Tuning a nanobody against RecX

The target was the regulatory protein RecX from Inhella. The site lay mostly on a helix near its amino terminus, together with the flanking loops and a nearby loop carrying a tryptophan. Every structure and every effect on binding described here came from computation, and none was measured.

The target sequence: MGLRRPAPSLRARALGYLSLREHSRSELRRKLLNVLRRQQAAAGPSEEAPAPPDEAELDALLDALAREGWLSDSRYIESRLRTRSPRLGARRLAAELAQQGLKPEGETWEQVQASEAERAQALLLRRFGEDPPGDAKERARRVRFLVSRGFAQGLALRLTRPDAASDTLD

The starting nanobody: EVQLVESGGGLVQPGRSLTLSCAASGFTLSNYLMGWYRQAPGKQRELVAAIGIGNIIYADSVKGRFTISRDNAKNSIYLQMNSLRPEDTALYYCARISISGYGVRYVWGQGTQVTVSS

Structure prediction before any mutation:
């Protein structure tokens, strides 16, 4: 059977991704490039080297999406900071943006940095409750929990100090 | 029959506000990506804002000034336009944006004129 389906639209795929959430230019480029590579691989094996994807056409599409207002790195940064900061410290947030070639800055970023202690304390309360750590092993567990989420170690140590009153309760 | 009807355009002074409305019929608006576009004389139609299932998108030129919203009970979308500038003068269109693996299709309203002038 030689019946062919129409080729998938790269623009339609891109708008599909963007309709669900903001993307950075580099993230969207990577997703669409993977789509193109999978389409070429599905053409079957060949003794000739497969032609590389047309990256100039891909970059022209990304430029058009940016001019049209569909694609914006600044909106991506603001969206990422807003949605992820309840669970991540500033170091981890900056690292995630750096993977996209982006650097956080401006008032939203300053607010994220300024609220770091409050966000870390809220996360501790949700995970471990109101009671202070009962011993050094528990304190170490809580410190590792915060540091693994990108909160500063010094902050994690301050927020998990044993209550002086708890030392006298026995 | 699928229809989009815009309303709320008019003449306003710079710095003032307007709210545009778009009532949809013949389909359930919440199942689609919906948008506001605008076209100034001699220019191409451009996206102003879009609202989908999981995301809201604003053109950089209107971010912070315009707000798109959806009322599923009224099957309508709205565009709140604050701090209007003369460059916001355009014919504003409501659009349904249908995305498939094979293409993008638009259903357009007739447009509502917004004029920002002293």
């Amino acid at each position: 059977m030689g019946l062919r389906r129409p080729a998938p639209s790269l623009r339609a795929r891109a708008l599909g991704y963007l309709s669900l959430r903001e993307h950075s230019r580099s993230e969207l480029r990577r997703k669409l490039l993977n789509v193109l590579r999978r389409q070429q691989a599905a053409a079957g094996p060949s003794e000739e080297a497969p032609a590389p994807p047309d990256e100039a056409e891909l970059d022209a599409l990304l430029d058009a999406l940016a001019r049209e207002g569909w694609l914006s790195d600044s909106r991506y940064i603001e969206s990422r900071l807003r949605t992820r900061s309840p669970r991540l410290g500033a170091r981890r947030l900056a690292a995630e943006l750096a993977q996209q070639g982006l650097k956080p800055e401006g008032e939203t970023w300053e607010q994220v940095q300024a609220s770091e202690a409050e966000r870390a304390q809220a996360l501790l309360l949700r995970r471990f409750g109101e009671d202070p750590p009962g011993d050094a092993k528990e304190r170490a567990r809580r410190v590792r929990f915060l540091v693994s989420r990108g909160f500063a170690q010094g902050l994690a140590l301050r927020l998990t100090r044993p209550d002086a009153a708890s030392d006298t309760l026995d | 029959e699928v229809q989009l009807v815009e309303s709320g355009g008019g003449l306003v002074q710079p710095g003032r506000s307007l709210t545009l409305s778009c009532a949809a019929s013949g389909f359930t608006l919440s199942n689609y990506l919906m948008g506001w576009y605008r076209q100034a004389p001699g220019k191409q139609r451009e996206l102003v804002a879009a609202i989908g299932i999981g995301n809201i998108i604003y053109a950089d030129s209107v971010k912070g000034r315009f707000t798109i919203s959806r009322d599923n009970a009224k099957n309508s979308i709205y565009l709140q336009m604050n701090s209007l500038r003369p460059e916001d003068t355009a014919l504003y269109y409501c659009a349904r944006i249908s995305i498939s693996g094979y293409g993008v299709r638009y259903v357009w309203g007739q447009g509502t004129q917004v004029t920002v002038s002293s």

Residues are numbered sequentially along each chain, without an antibody scheme. All mutations were in the nanobody, and each variant was built on and compared with the template, the best design up to that point.

The first variant changed isoleucine 53 to histidine, isoleucine 57 to tryptophan and serine 100 to isoleucine. Ile57, in CDR2, rested on target Trp70, while Ile53 and Ser100 only grazed target Ser19 and Ala12, respectively. Predicted affinity decreased sharply. No reliable complex emerged; tryptophan may have been too bulky, but the three effects could not be separated.

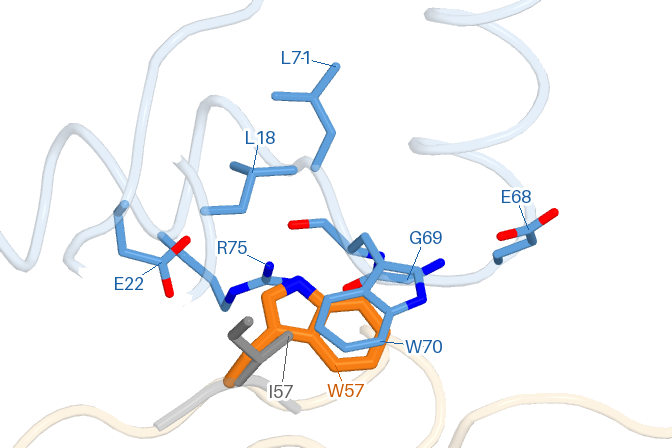
Isoleucine 57 (gray) to tryptophan (orange), overlaid on the template's pose, with target residues including Leu18, Trp70 and Arg75 in blue. These views use one predicted model apiece and draw its polar contacts as dashes; the text goes by what most predictions agree on, which may be fewer bonds.

Next came alanine 50 to glutamine in CDR2 and tyrosine 102 to serine in CDR3. Ala50 sat against target Trp70, and Tyr102 against target Pro6. The predicted effect was strongly negative, and the nanobody's placement became uncertain. Crowding the tryptophan or taking a ring away from the proline could each have contributed.

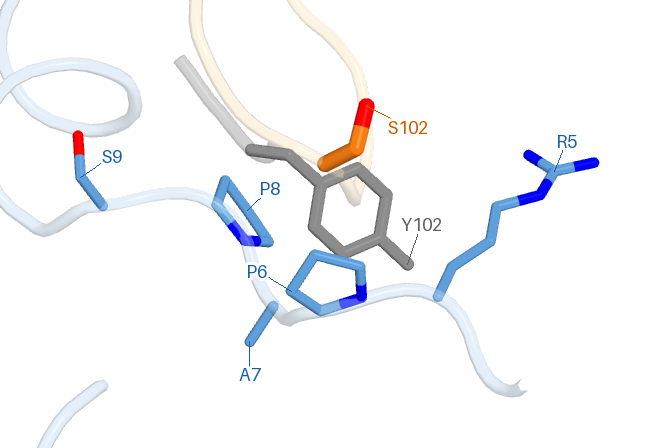
Tyrosine 102 to serine, beside target Arg5 through Ser9.

Three CDR2 mutations followed: glycine 54 to arginine, isoleucine 57 to arginine and tyrosine 58 to tryptophan. Gly54 brushed target Ser19 and Leu20, Ile57 lay on target Trp70, and the Tyr58 backbone hydrogen-bonded to target Arg75. Predicted affinity decreased, with no dependable binding geometry. One possible cause was the positive charge placed at position 57, near target Arg75.

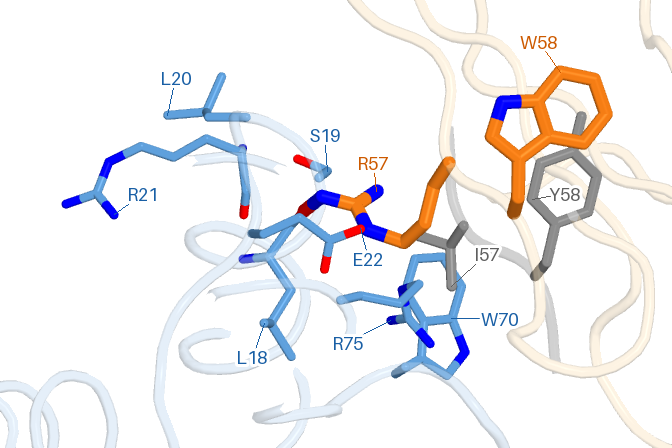
Isoleucine 57 to arginine and tyrosine 58 to tryptophan, with target Glu22, Trp70 and Arg75.

Serine 100 to arginine was tried alone, at a CDR3 position that scarcely reached target Ala12. Its predicted effect was negative. The complex could not be modelled with confidence, and the old contact was too faint to explain why.

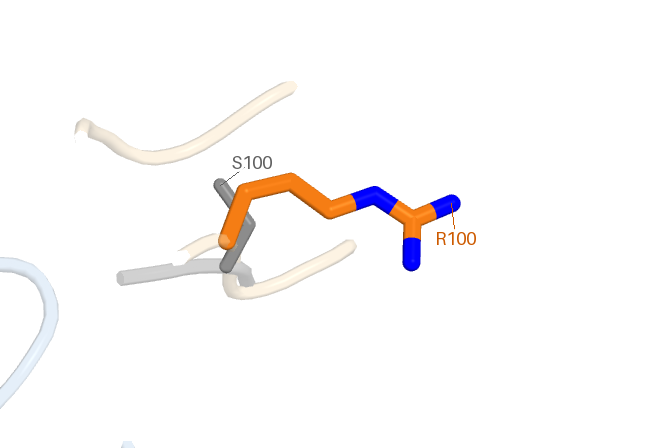
Serine 100 to arginine, with no target residue near enough to draw.

Another variant paired isoleucine 53 to serine with isoleucine 97 to threonine. Ile53 in CDR2 skimmed target Ser19, and Ile97 in CDR3 leaned on target Trp70. Predicted affinity increased, and this became the template. Ser53 touched the target only lightly and Thr97 had no steady contact, but the binder's Gly54 gained a backbone hydrogen bond with target Ser19, and its Asn55 settled against the same serine. The smaller side chains may have let CDR2 approach more closely.

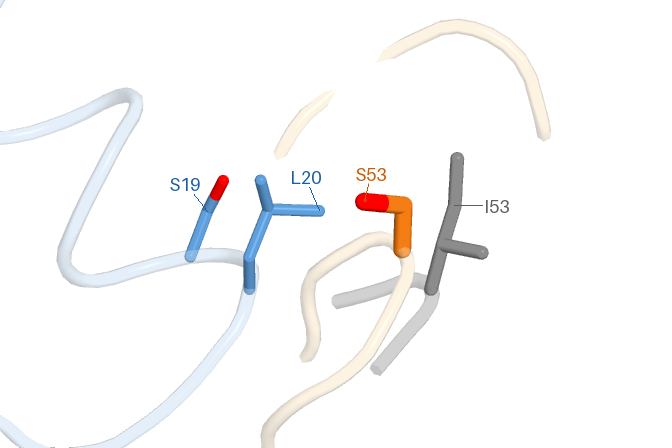
Isoleucine 53 to serine, near target Ser19 and Leu20.

Valine 104 to tyrosine altered a CDR3 residue nestled against target Arg11, Ala12 and Leu15. The predicted effect was large and negative. The nanobody adopted a different pose, with Tyr104 on target Asp163, suggesting that the ring did not fit where valine had met the helix.

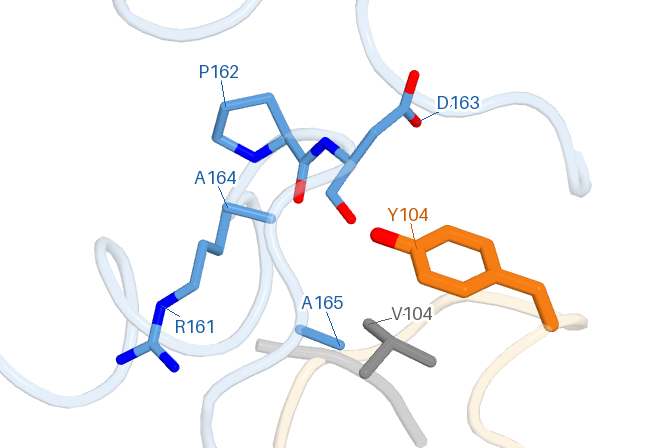
Valine 104 to tyrosine, with the old binder overlaid on the new pose beside target Arg161 through Ala165.

In CDR1, leucine 33 to tyrosine replaced a side chain lying against target Ser19 and Trp70. Predicted affinity fell steeply, and no trustworthy pose remained. Tyrosine's length or its polar hydroxyl may have been hard to accommodate there.

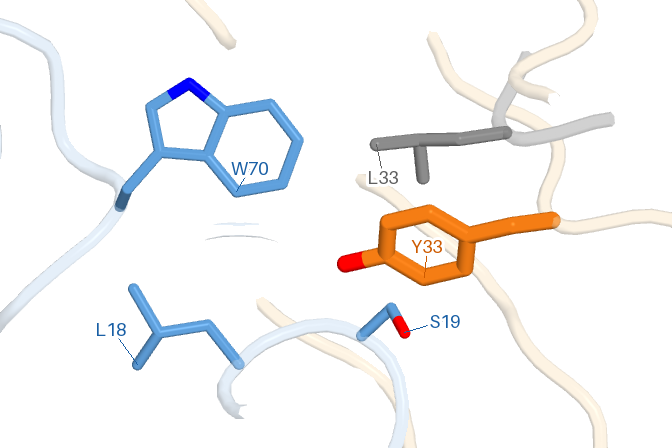
Leucine 33 to tyrosine, with target Leu18, Ser19 and Trp70.

The next variant combined glycine 52 to asparagine, isoleucine 57 to tyrosine and tyrosine 102 to serine. Gly52 in CDR2 just reached target Ser19, while Ile57 and Tyr102 rested on target Trp70 and Pro6. The predicted effect was strongly negative, leaving no clear docking arrangement. Both an aromatic at 57 and serine at 102 had appeared in earlier losses, though neither was tested alone.

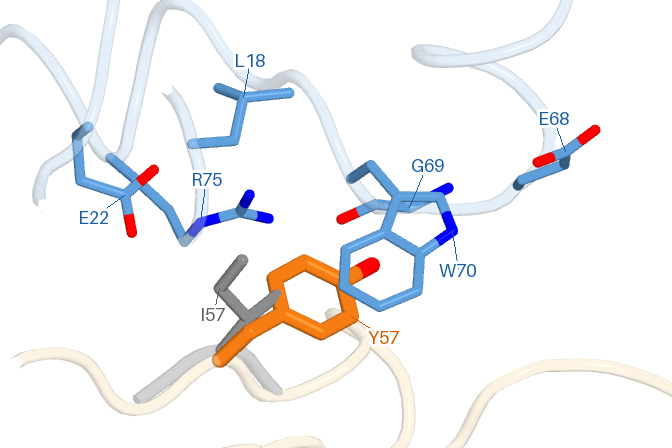
Isoleucine 57 to tyrosine, overlaid on the template's pose near target Leu18, Trp70 and Arg75.

Isoleucine 57 to methionine then changed just this one partner of target Trp70. Predicted affinity decreased greatly. Yet Met57 still touched that tryptophan and also reached target Leu18, while the binder's Tyr58 backbone gained a hydrogen bond to target Arg75. The contacts did not explain the loss; perhaps the stiffer, branched isoleucine held the local shape better.

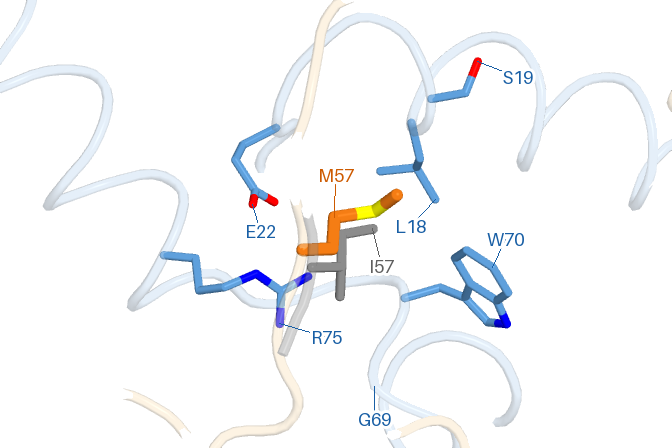
Isoleucine 57 to methionine, among target Leu18, Trp70 and Arg75.

Leucine 33 to phenylalanine revisited the contact with target Ser19 and Trp70. The predicted effect was positive, and the mutation was carried forward. Phe33 kept both partners and added target Leu18, and the binder's Ser53 backbone gained hydrogen bonds to target Ser19. The ring probably filled this largely hydrophobic patch better, which pointed to the hydroxyl as tyrosine's problem.

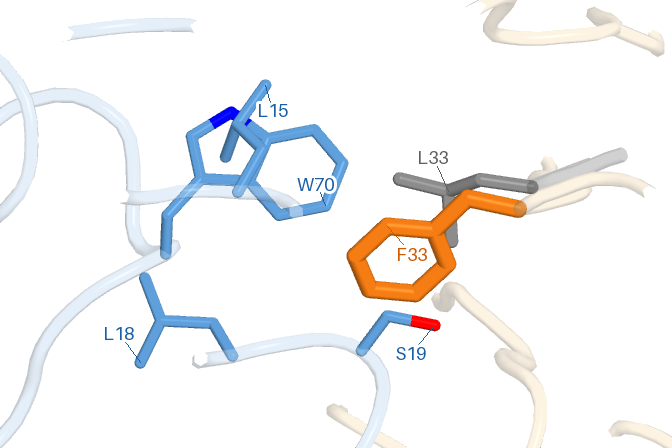
Leucine 33 to phenylalanine, with target Leu15, Leu18, Ser19 and Trp70.

Then came asparagine 55 to glutamine, valine 104 to leucine and tyrosine 106 to arginine. Asn55 in CDR2 hydrogen-bonded to the target backbone at Leu18 and Ser19 and lay along Leu20 through Glu22. In CDR3, Val104 sat on target Arg11, Ala12 and Leu15, and Tyr106 grazed target Arg11, Leu15 and Trp70. Predicted affinity dropped sharply, without a reliable pose. Glutamine's extra carbon may have displaced the hydrogen-bonding amide, although the other mutations could have contributed.

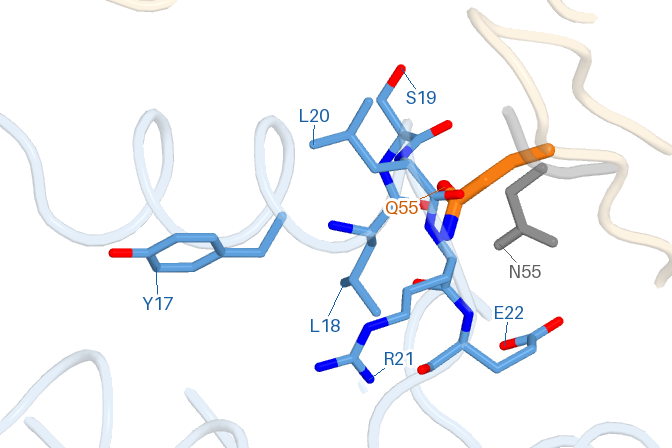
Asparagine 55 to glutamine, overlaid on the template's pose beside target Tyr17 through Glu22.

Asparagine 55 to glutamine was also combined with phenylalanine 33 to isoleucine and serine 100 to threonine. Asn55 held the target backbone, Phe33 covered target Leu18, Ser19 and Trp70, and Ser100 brushed target Ala12. A large negative effect was predicted. The binding mode was unresolved, plausibly because two central contacts were disturbed together.

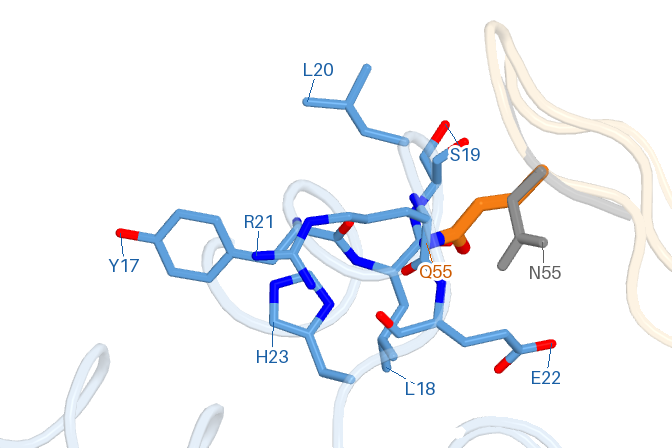
Asparagine 55 to glutamine, superimposed on the template's pose with target Tyr17 through His23.

Isoleucine 57 to methionine returned on the Phe33 template, where Ile57 still met target Trp70. Again, predicted affinity decreased steeply. Met57 touched target Leu18, Trp70 and Arg75, while the binder's Asn55 lost contact with target Leu20. A longer reach apparently did not substitute for isoleucine's shape.

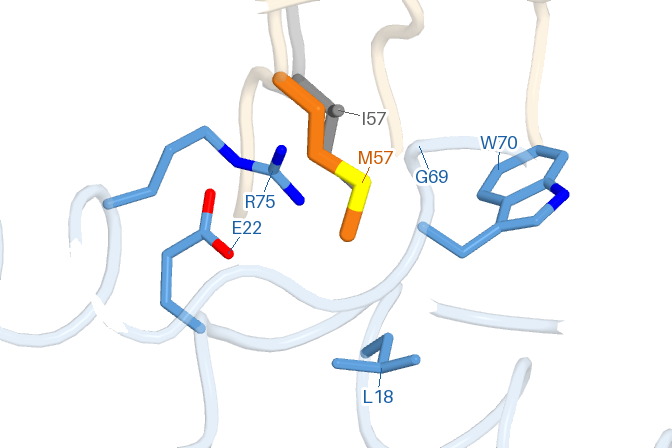
Isoleucine 57 to methionine, with target Leu18, Glu22, Trp70 and Arg75.

Another variant changed asparagine 55 to histidine, isoleucine 99 to aspartate and glycine 103 to arginine. Asn55 bonded to the target backbone; in CDR3, Ile99 lay across target Ala12, Leu15 and Gly16, and Gly103 skimmed target Ser9 and Ala12. The predicted effect was strongly negative, and no convincing complex formed. A charge against that nonpolar helix face was one likely cost, and losing the asparagine another.

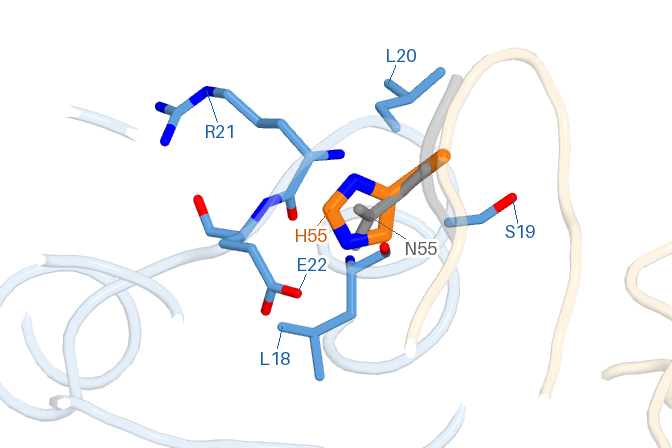
Asparagine 55 to histidine, overlaid on the template's pose near target Leu18 through Glu22.

Glycine 54 to arginine, glycine 103 to aspartate and tyrosine 106 to glutamate came together next. Gly54 shared a backbone hydrogen bond with target Ser19. Gly103 lightly touched target Ser9 and Ala12, as Tyr106 did target Arg11, Leu15 and Trp70. Predicted affinity increased, and all three entered the template. Arg54 kept the backbone bond and leaned on target Leu20, Asp103 met target Ser9, and Glu106 grazed target Arg11. The binder's Phe33 reached target Leu15, and its Asn55 gained a hydrogen bond to target Glu22, though some packing was lost elsewhere. The acidic residues may have suited the target's arginine-rich amino-terminal region, but no mutation could be credited individually.

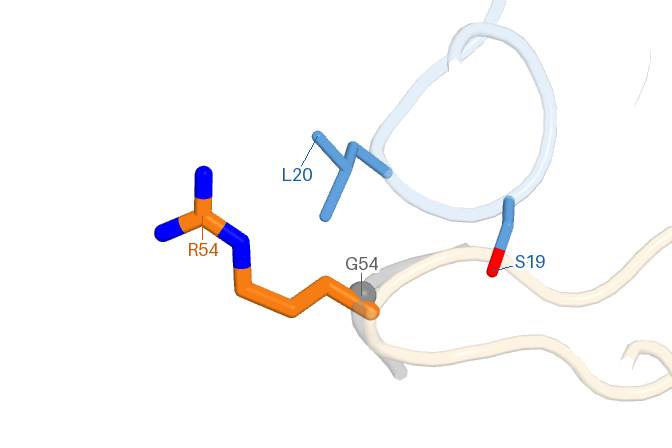
Glycine 54 to arginine, beside target Ser19 and Leu20.

Asparagine 55 to aspartate altered a residue now hydrogen-bonded to target Leu18, Ser19 and Glu22. Predicted affinity decreased greatly, and the pose became uncertain. Aspartate has nearly the same shape, so the likely causes were the missing hydrogen-bond donor and repulsion from target Glu22.

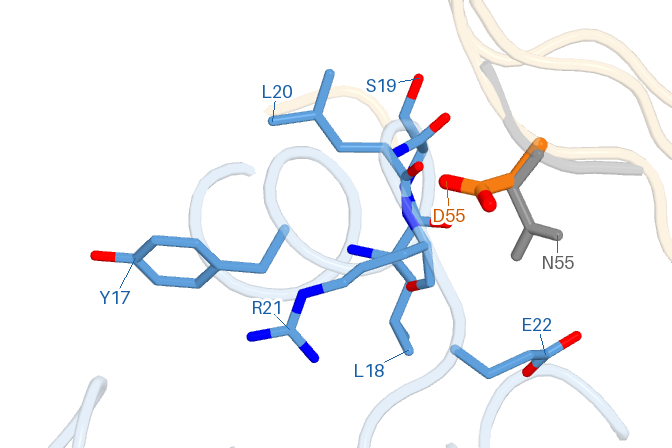
Asparagine 55 to aspartate, overlaid on the template's pose with target Tyr17 through Glu22.

Phenylalanine 33 to leucine restored the original residue where the ring touched target Leu15, Leu18, Ser19 and Trp70. The predicted effect was strongly negative. Leu33 no longer reached target Leu18, and hydrogen bonds from the binder's Ser53 to target Ser19 and from its Asn55 to target Glu22 disappeared. The ring seemed both to fill the patch and to help seat CDR2.

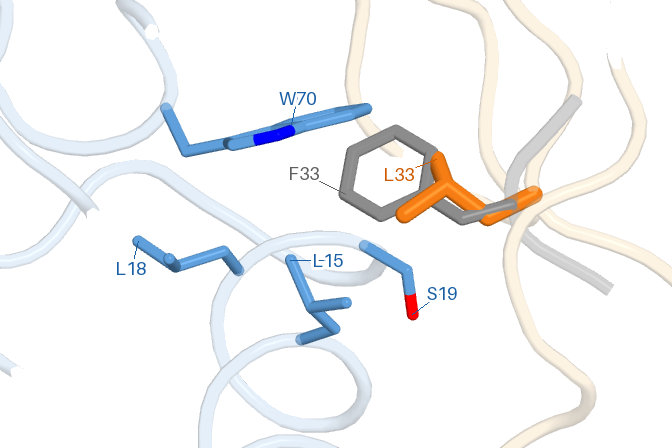
Phenylalanine 33 to leucine, with target Leu15, Leu18, Ser19 and Trp70.

The best design therefore carried Phe33, Ser53, Arg54, Thr97, Asp103 and Glu106. Its predicted affinity was far higher than that of the start, and its interface was modelled with moderate confidence.

Its sequence: EVQLVESGGGLVQPGRSLTLSCAASGFTLSNYFMGWYRQAPGKQRELVAAIGSRNIIYADSVKGRFTISRDNAKNSIYLQMNSLRPEDTALYYCARTSISGYDVREVWGQGTQVTVSS

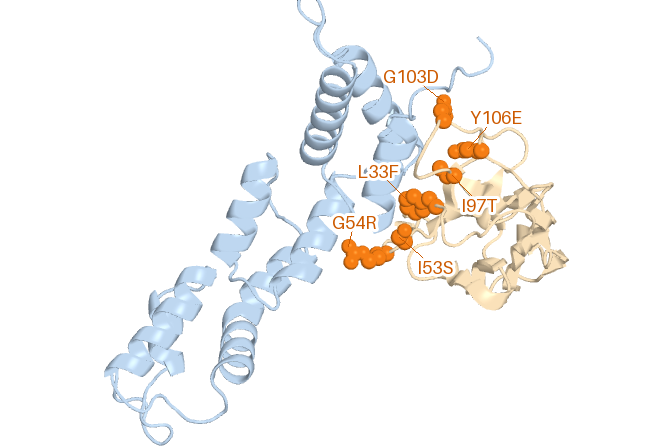
The whole final complex, with the target pale blue, the binder pale orange and the side chains that differ from the start as orange spheres.

So what did this target want from a binder? The predictions favored a closely fitted hydrophobic center: phenylalanine at 33 and isoleucine at 57, alongside the binder's Leu47 and Ala50, around target Trp70. Beside it, they favored asparagine at 55, a short, neutral donor to the target backbone and Glu22, with the CDR2 backbone bonded to target Ser19. In CDR3, the best design kept Ile99 on the target helix and Tyr102 on the proline-containing loop before it, though neither was tested alone. Smaller polar residues at 53 and 97, and charges at 54, 103 and 106, were favored as groups. The predictions argued against tyrosine or a return to leucine at 33, aspartate at 55, flexible methionine at 57, arginine at 100 and bulky tyrosine at 104.